An asparagine at the end of a helix, beside an exposed strand edge, marks this site on 1-deoxy-D-xylulose-5-phosphate synthase from Campylobacterales.

Target sequence: MHDVGIMSLPVKFAIDRAGIVGEDGETHQGLLDIAYLRPIPHMVLLAPRDNATLKQAIYFANQYNQGPCAFRYPRGAFLLPDGVFGAKPYTLGKCEWLQEGGKILLVGYGNGVGRAYATLKLLEAEGLKVGLLDLCFLKPLDSALKEILPRYSKIYVFSDSYLMGGVGSALLEFLGGGVCLKSFEVGDLYVLHGNTTLVERSLKIDPQSLAQEILKDNP

Starting 69-residue minibinder: ESDFERRLREDRAFRYFMEYLREESEKDSDVRIEFIPDGDTIRITFGDQVLYVYEDGDSFIFVFYRRRR

Predicted starting complex, target first:
């Protein structure tokens, strides 16, 4: 209940936990989860991919005065090493094309970009060329995606964490269907089950397992 | 030092907020840090900029805004 009055200002949120819920399974603030933040009118949602873009997210959010702005970042280190891609200032509602490829596109946000990049390197070692896109904004989604994404044979969404993000579903709704999209968000199953044994035997969602799944999909 | 304070001190976003607030402050603006004893809440001010840090479960929530134009 602290500072309810802050909500009457163009306030900014930085949330240090990508994905959902502490080990207690008790509380995740419902209002600050990605799934709950997206419906809020005029909310702007960012998901920085590395330390440099985290700084850019802070800078953008501090300058943005047309409404509320939120972003998330991982509790631990970013998976994407520093200096792999340059950082540019964010432009509202614009995604960033990190690497061109063939007819397969990897789409990431937050730490999902780092996982997608690690997966991409494994795919290239096996002779499969893929593109890499950073969504940058989870809301508003870049309107150019409606024209660009349908041109791909397959799209793979790498969430900020293995926990639920809902962004794959949001992209499908935004695009109106007509794309072949698979989302790597098995964290929902893990959290919803609450079963530690299933976690230990869970679906392999590390970059090597994801690359193998993509290779099987695209012989 | 509590686990909360240690975790906050090690948090990258907190360090970047502090760097950013210092860079954006006019050169004679003081940084004021207030630990609010009612719970795990810290209020930080740099001139017209305000940053609150809350603990909610295992997460930190950083709320920031400019007090006036």
């Amino acid at each position: 209940m602290h500072d309810v009055g802050i909500m009457s200002l163009p306030v900014k949120f930085a949330i240090d936990r990508a994905g959902i819920v502490g080990e207690d399974g008790e509380t995740h603030q419902g209002l600050l989860d990605i799934a709950y933040l997206r419906p809020i009118p005029h909310m702007v949602l960012l998901a920085p991919r590395d330390n440099a873009t985290l700084k850019q997210a802070i800078y953008f959010a501090n300058q943005y005065n047309q409404g509320p702005c939120a972003f998330r970042y991982p509790r631990g280190a970013f998976l994407l090493p520093d200096g792999v891609f340059g950082a540019k200032p964010y432009t509202l509602g614009k995604c960033e094309w990190l690497q061109e490829g063939g007819k397969i596109l990897l789409v990431g946000y937050g730490n999902g970009v780092g996982r997608a990049y690690a997966t991409l390197k494994l795919l290239e070692a096996e002779g499969l060329k893929v593109g890499l896109l950073d969504l940058c904004f989870l809301k508003p989604l870049d309107s150019a995606l409606k024209e660009i994404l349908p041109r791909y044979s397959k799209i793979y969404v790498f969430s900020d964490s293995y926990l639920m993000g809902g962004v794959g579903s949001a992209l499908l709704e935004f695009l109106g269907g007509g794309v072949c999209l698979k989302s790597f968000e098995v964290g929902d199953l893990y959290v919803l089950h609450g079963n530690t044994t299933l976690v230990e035997r869970s679906l392999k969602i590390d970059p090597q397992s994801l690359a193998q799944e993509i290779l099987k999909d695209n012989p | 030092e509590s686990d909360f304070e240690r975790r906050l001190r090690e948090d990258r976003a907190f360090r970047y907020f502090m760097e950013y607030l210092r860079e954006e402050s006019e050169k004679d603006s003081d940084v004021r840090i207030e630990f609010i004893p009612d719970g795990d809440t810290i209020r930080i001010t740099f001139g017209d900029q305000v940053l609150y840090v809350y603990e909610d479960g295992d997460s930190f929530i950083f709320v920031f805004y400019r007090r006036r134009r």

Every structure and binding outcome here is a computer prediction, not a measurement.

That asparagine, target N62, initially hydrogen-bonds to binder Y20 and Q49. The binder's second helix lies along the target helix spanning N51 to N62, while its fourth strand pairs with the backbone of target K12, A14 and D16. Each trial makes substitutions in the current lead, the best binder so far.

## Trial 1: position 16

In the second helix, Y16 rests against target N51 and L54. Against the starting design, Y to H at position 16 likely loses heavily on binding. No reliable bound arrangement emerges, so contacts cannot explain why.

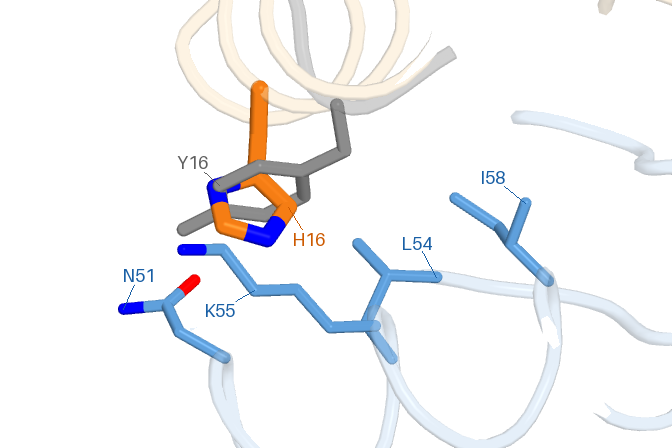
Y to H at position 16, overlaid on the earlier pose, with the old side chain gray, the new orange, and target N51, L54, K55 and I58 blue. The close-ups each come from a single predicted structure, whose polar contacts are dashed; the text counts only contacts that most of the models share.

## Trial 2: positions 20, 35, 64

Consider Y to L at position 20, F to I at 35 and F to W at 64. Helical Y20 touches target I58, Y59 and N62; first-strand F35 has no lasting contact; fourth-strand F64 meets target K12, A61, N62 and F71. Predicted affinity is raised, and all three substitutions carry forward.

L20 retains packing against target Y59 and N62, I35 stays uninvolved, and W64 adds target F13 and a hydrogen bond to N62. The larger indole, with its NH donor, plausibly helps, though its contribution is not isolated.

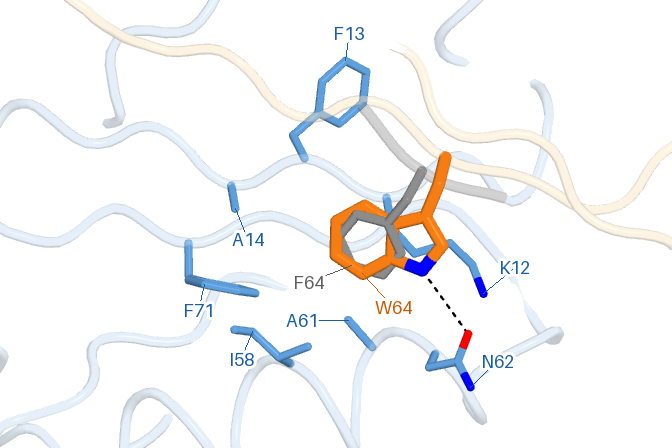
F to W at position 64, among target K12, F13, A61, N62 and F71.

## Trial 3: position 23

Helical E23 leans on target Y59 and hydrogen-bonds to it. With E to W at position 23 in place, the binder is predicted to fall far behind the current lead. W23 finds no stable partner, suggesting that bulk cannot replace a carboxylate's hydrogen bond.

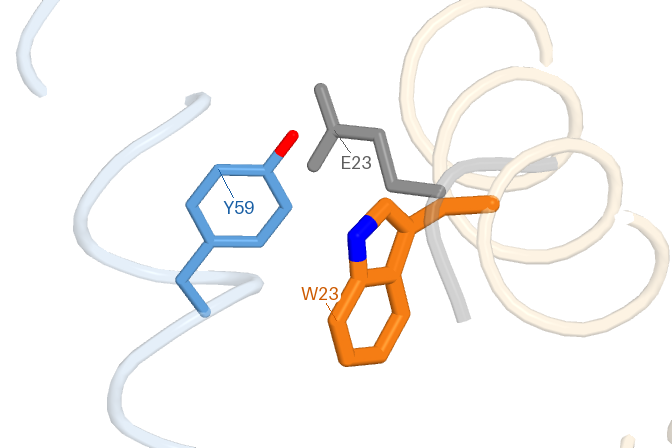
E to W at position 23, with target Y59.

## Trial 4: positions 20, 23, 58

This trial combines L to N at position 20, E to I at 23 and D to N at 58. L20 and E23 share target Y59, while loop residue D58 makes a backbone hydrogen bond with target R75. The model suggests affinity is much lower than before.

N58 preserves its bond, but N20 only grazes target I58 and I23 disengages, so the helix is the likelier cause.

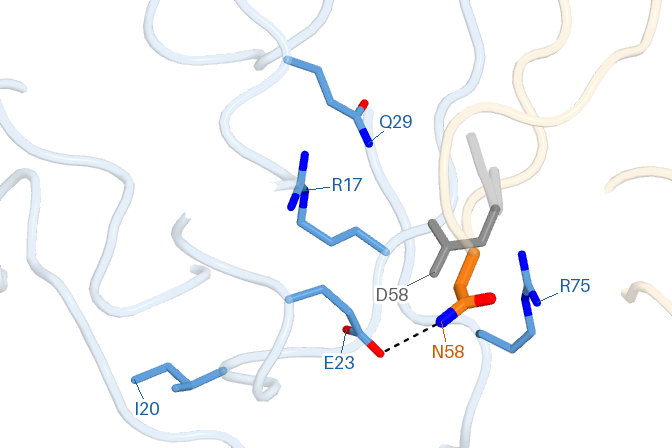
D to N at position 58, near target R17, Q29 and R75.

## Trial 5: positions 20, 24, 60

Helical L20 and E24 contact target N62; fourth-strand F60 lies against target D16 and R75. Together, L to S at position 20, E to S at 24 and F to M at 60 likely lose badly on binding.

S20 hydrogen-bonds to target N62, S24 hardly reaches it, and M60 keeps only backbone bonds. Two short serines may leave the helix poorly packed.

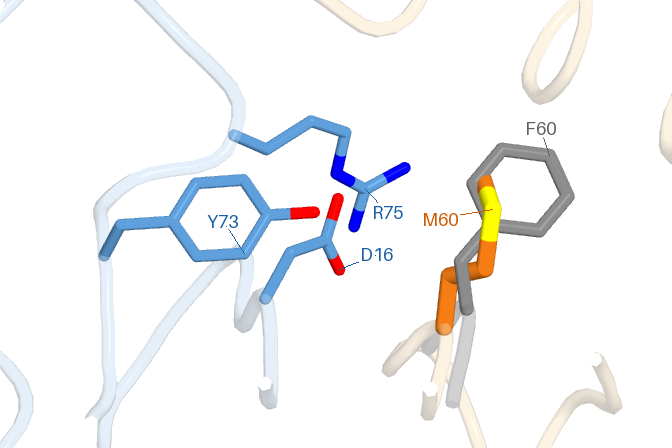
F to M at position 60, with target D16, Y73 and R75.

## Trial 6: position 20

Consider L to I at position 20, where leucine covers target Y59 and N62. Predicted affinity is lowered. I20 shifts to target K55, I58 and Y59, and binder E19 loses its salt bridge. Branching close to the backbone may disturb how the helix sits.

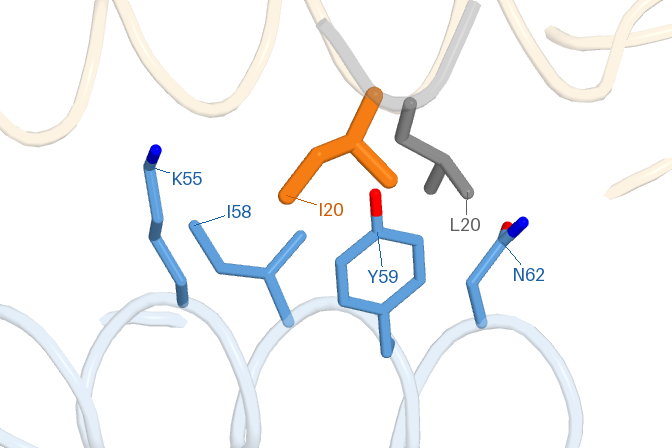
L to I at position 20, with target K55, I58, Y59 and N62.

## Trial 7: position 19

Helical E19 forms a salt bridge with target K55. With E to V at position 19, the binder is expected to underperform the current lead. V19 merely brushes target Y59, and the missing charge pair probably explains the loss.

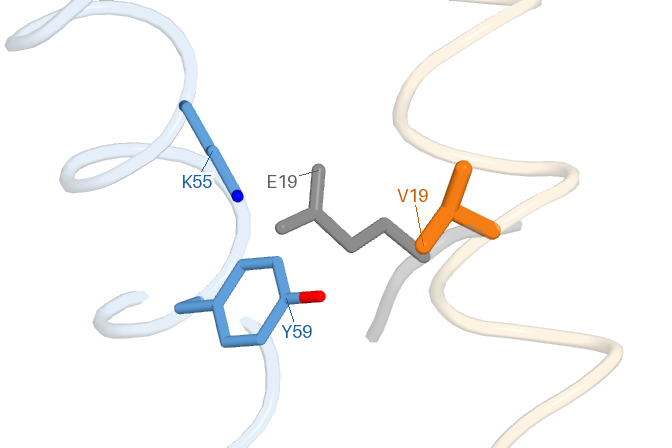
E to V at position 19, with target K55 and Y59.

## Trial 8: positions 16, 20, 23

Y16 touches target L54, K55 and I58, while L20 and E23 meet target Y59. The model suggests that Y to W at position 16, L to M at 20 and E to K at 23 leave affinity far lower.

W16 and M20 remain packed, but K23 lets go of target Y59, a plausible cause given trial 3.

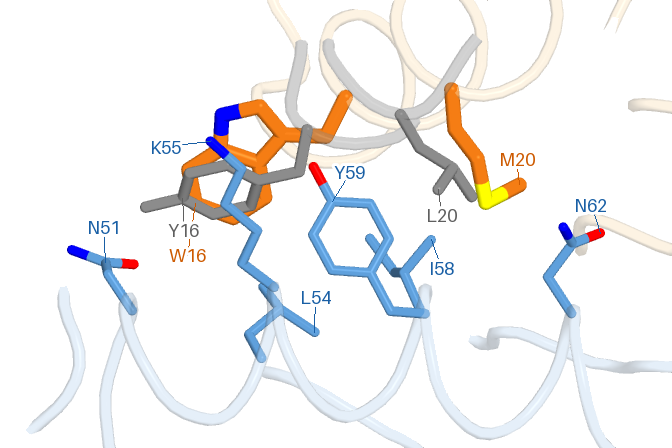
Y to W at position 16 and L to M at 20, along target N51, I58, Y59 and N62.

## Trial 9: position 60

F60 pairs with the backbone of target D16 and packs against target D16 and R75. Against the current lead, F to L at position 60 likely wins on binding, and it carries forward.

L60 keeps the backbone bonds, and first-helix R7 gains a salt bridge to target D16. A smaller hydrophobic side chain may make room for that pair.

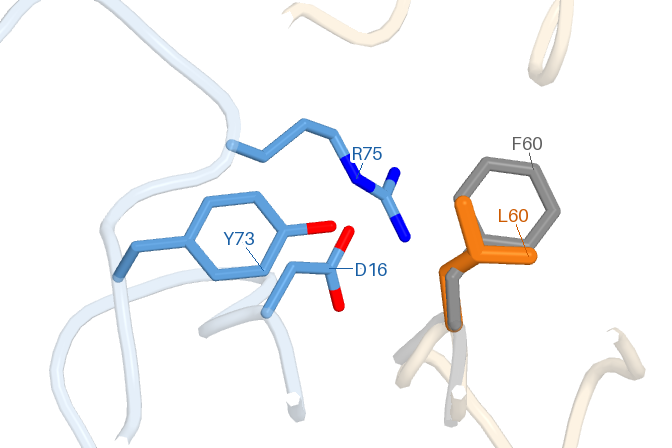
F to L at position 60, with target D16, Y73 and R75.

## Trial 10: positions 19, 20, 64

Consider E to Y at position 19, L to M at 20 and W to I at 64. E19 pairs with target K55, and both L20 and W64 touch target N62. Modelled affinity is sharply lowered.

The binder docks differently: M20 stays packed, Y19 loses contact, and I64 pairs with the backbone of target C69 instead of K12. Losing both salt bridge and large ring may unseat it.

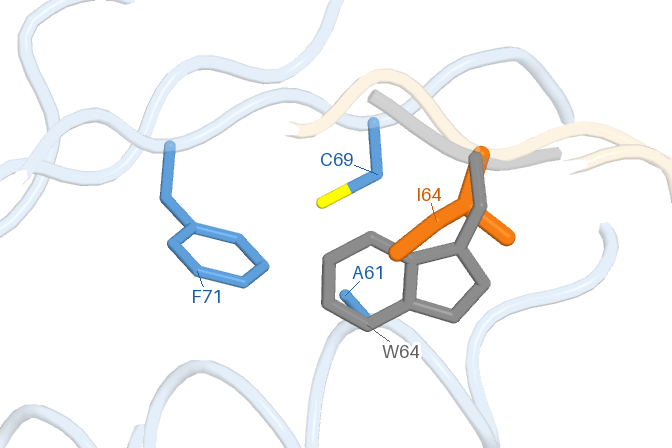
W to I at position 64, with the old binder overlaid on the new pose near target A61, C69 and F71.

## Trial 11: positions 20, 58, 67

L20 touches target Y59 and N62, D58 meets target A18 and R75, and loop residue R67 has no regular partner. With L to Y at position 20, D to E at 58 and R to Y at 67, the binder is predicted to match the current lead, which stays.

Y20 hydrogen-bonds to target Q63, E58 forms a salt bridge with target R75, and Y67 remains free. Added bonds need not bring a net gain.

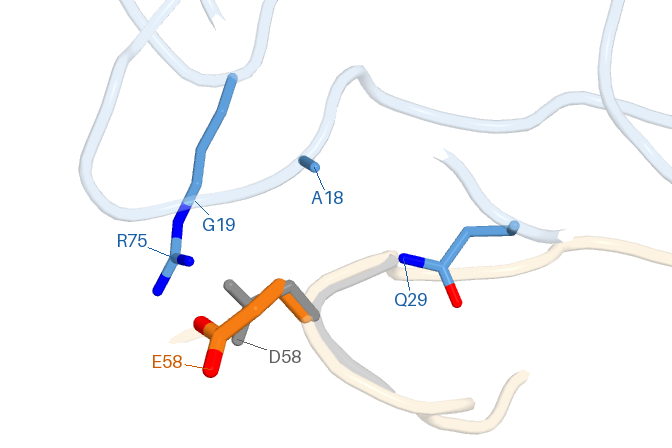
D to E at position 58, with target A18 and R75.

## Trial 12: position 68

In the tail, R68 hydrogen-bonds to target S8 and touches target L9. The model suggests that R to K at position 68 leaves affinity about where it was, and it is not kept. K68 holds neither contact, implying that they contribute little.

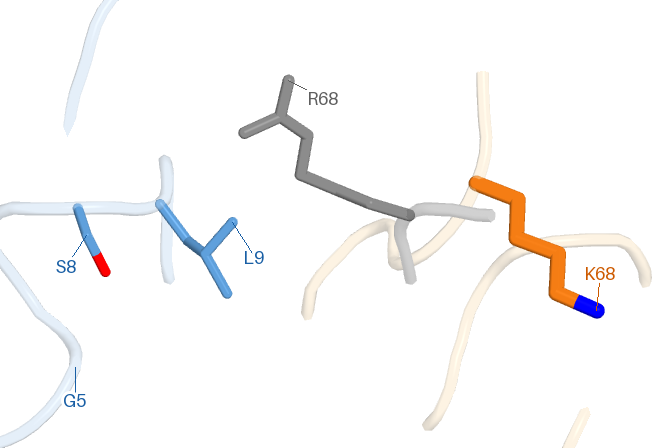
R to K at position 68, with target G5, S8 and L9.

## Trial 13: position 23

E23 both packs against and hydrogen-bonds to target Y59. E to D at position 23 likely ties on binding, so glutamate stays. D23 loses the packing but keeps the bond, which appears to be what matters.

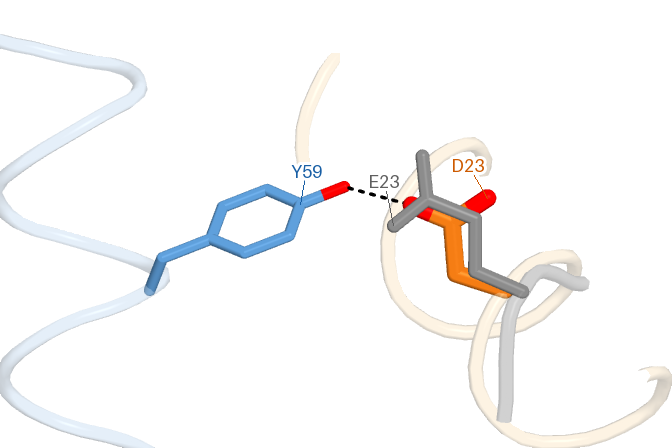
E to D at position 23, with target Y59.

## Trial 14: positions 19, 60, 64

Consider E to W at position 19, L to N at 60 and W to D at 64, whose partners include target K55, D16 and F13, respectively. Computed affinity is greatly lowered. The binder cannot be placed reliably, though a charge in the largely hydrophobic site of W64 is plausibly costly.

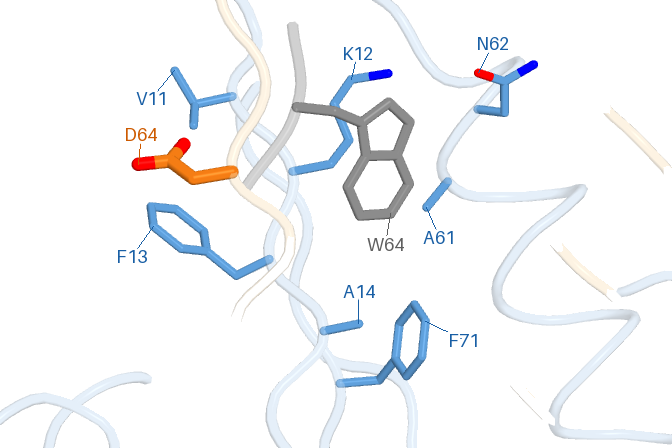
W to D at position 64, overlaid on the earlier pose near target F13, A61, N62 and F71.

## Trial 15: position 68

R68 reaches target S8 and L9. With R to P at position 68, the binder is expected to match the current lead, which stands. P68 still touches target L9, and the tail seems tolerant even of a rigid residue.

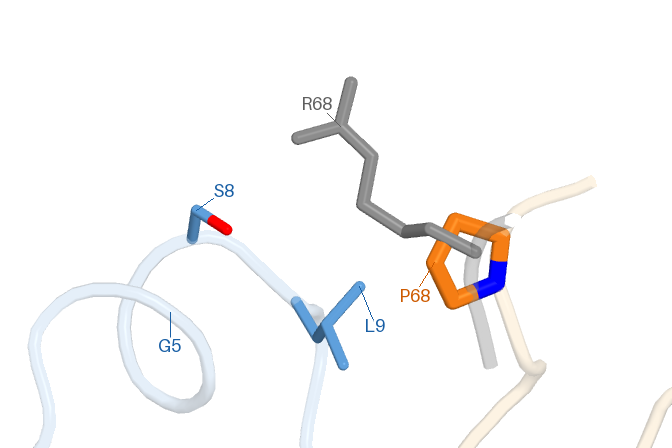
R to P at position 68, with target G5, S8 and L9.

## Trial 16: positions 49, 58, 66

Third-strand Q49 grazes target N62, D58 meets target A18 and R75, and fourth-strand R66 skims target L9 and N65. The model suggests that Q to L at position 49, D to T at 58 and R to N at 66 leave affinity lower.

T58 loses target A18, while L49 and N66 make only faint contact. These changes identify no clear cause.

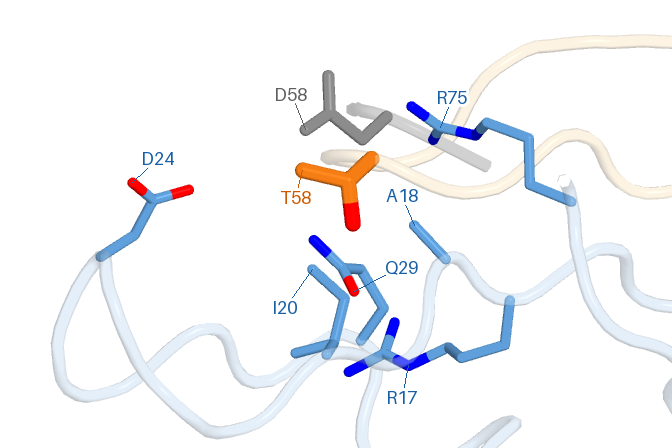
D to T at position 58, with target A18, Q29 and R75.

## Trial 17: positions 17, 19, 60

Helical F17 rests on target I58, E19 pairs with target K55, and L60 with target D16. Together, F to L at position 17, E to L at 19 and L to H at 60 likely lose on binding.

H60 keeps the backbone bonds, but L17 scarcely reaches target I58, and the salt bridges from binder positions 7 and 19 disappear. Each loss may contribute.

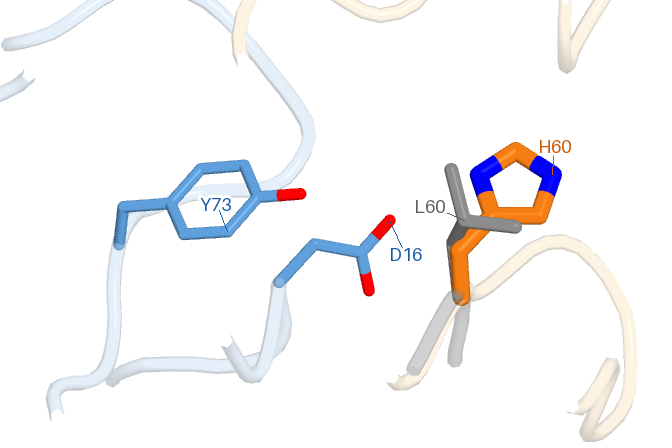
L to H at position 60, with target D16 and Y73.

## Trial 18: positions 12, 16, 40

Consider R to Q at position 12, Y to H at 16 and D to K at 40. Helical R12 hydrogen-bonds to target N51, P74 and G76; Y16 lies on target N51, L54, K55 and I58; loop residue D40 has no lasting contact. Predicted affinity is raised, and all three are kept.

Q12 packs against target N51 and F78 and retains the bond to the G76 backbone. H16 hydrogen-bonds to target N51 while keeping the other packing, and K40 stays free. Histidine alone fared badly in trial 1, so replacing R12 may free target N51 for it, although the other substitutions accumulated since could also matter.

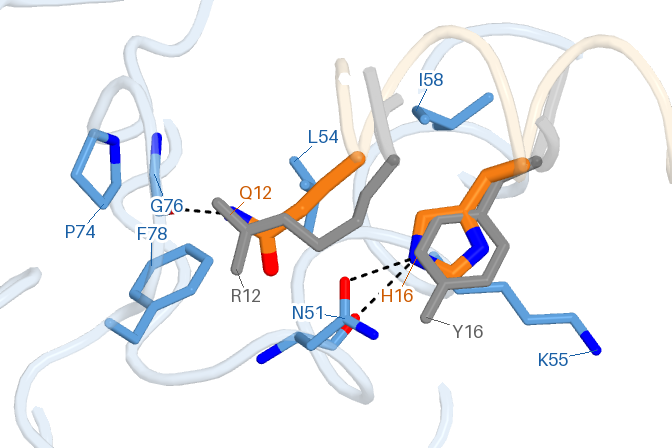
Y to H at position 16 and R to Q at 12, with target N51, L54, G76 and F78.

## What the target wants

The best design comes from trial 18 and has a confidently modelled interface, with predicted binding far better than at the start.

Final sequence: ESDFERRLREDQAFRHFMELLREESEKDSDVRIEIIPDGKTIRITFGDQVLYVYEDGDSLIFVWYRRRR

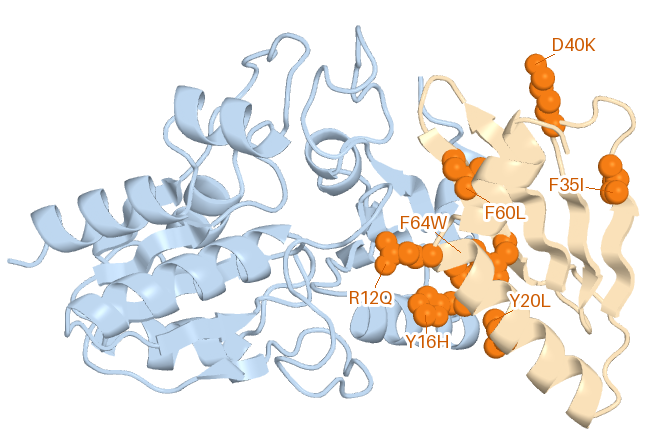
The final complex, with the target pale blue, the binder pale orange and side chains changed from the start as orange spheres.

The predictions favor a binder strand paired through positions 60, 62 and 64 with target D16, A14 and K12. Position 64 suits a large aromatic, and position 60 prefers leucine to phenylalanine.

On the binder helix, they favor glutamate at 19 for target K55, leucine at 20 for target Y59 and N62, and a carboxylate at 23 for target Y59. Glutamine at 12 and histidine at 16 suit target N51 when introduced together, while binder position 68 is forgiving.

They argue against removing either helix acid, isoleucine at 20, and histidine at 16 alone in the starting design. Small polar residues at 20 and nonaromatic ones at 64 also look unfavorable, though only combined substitutions test them.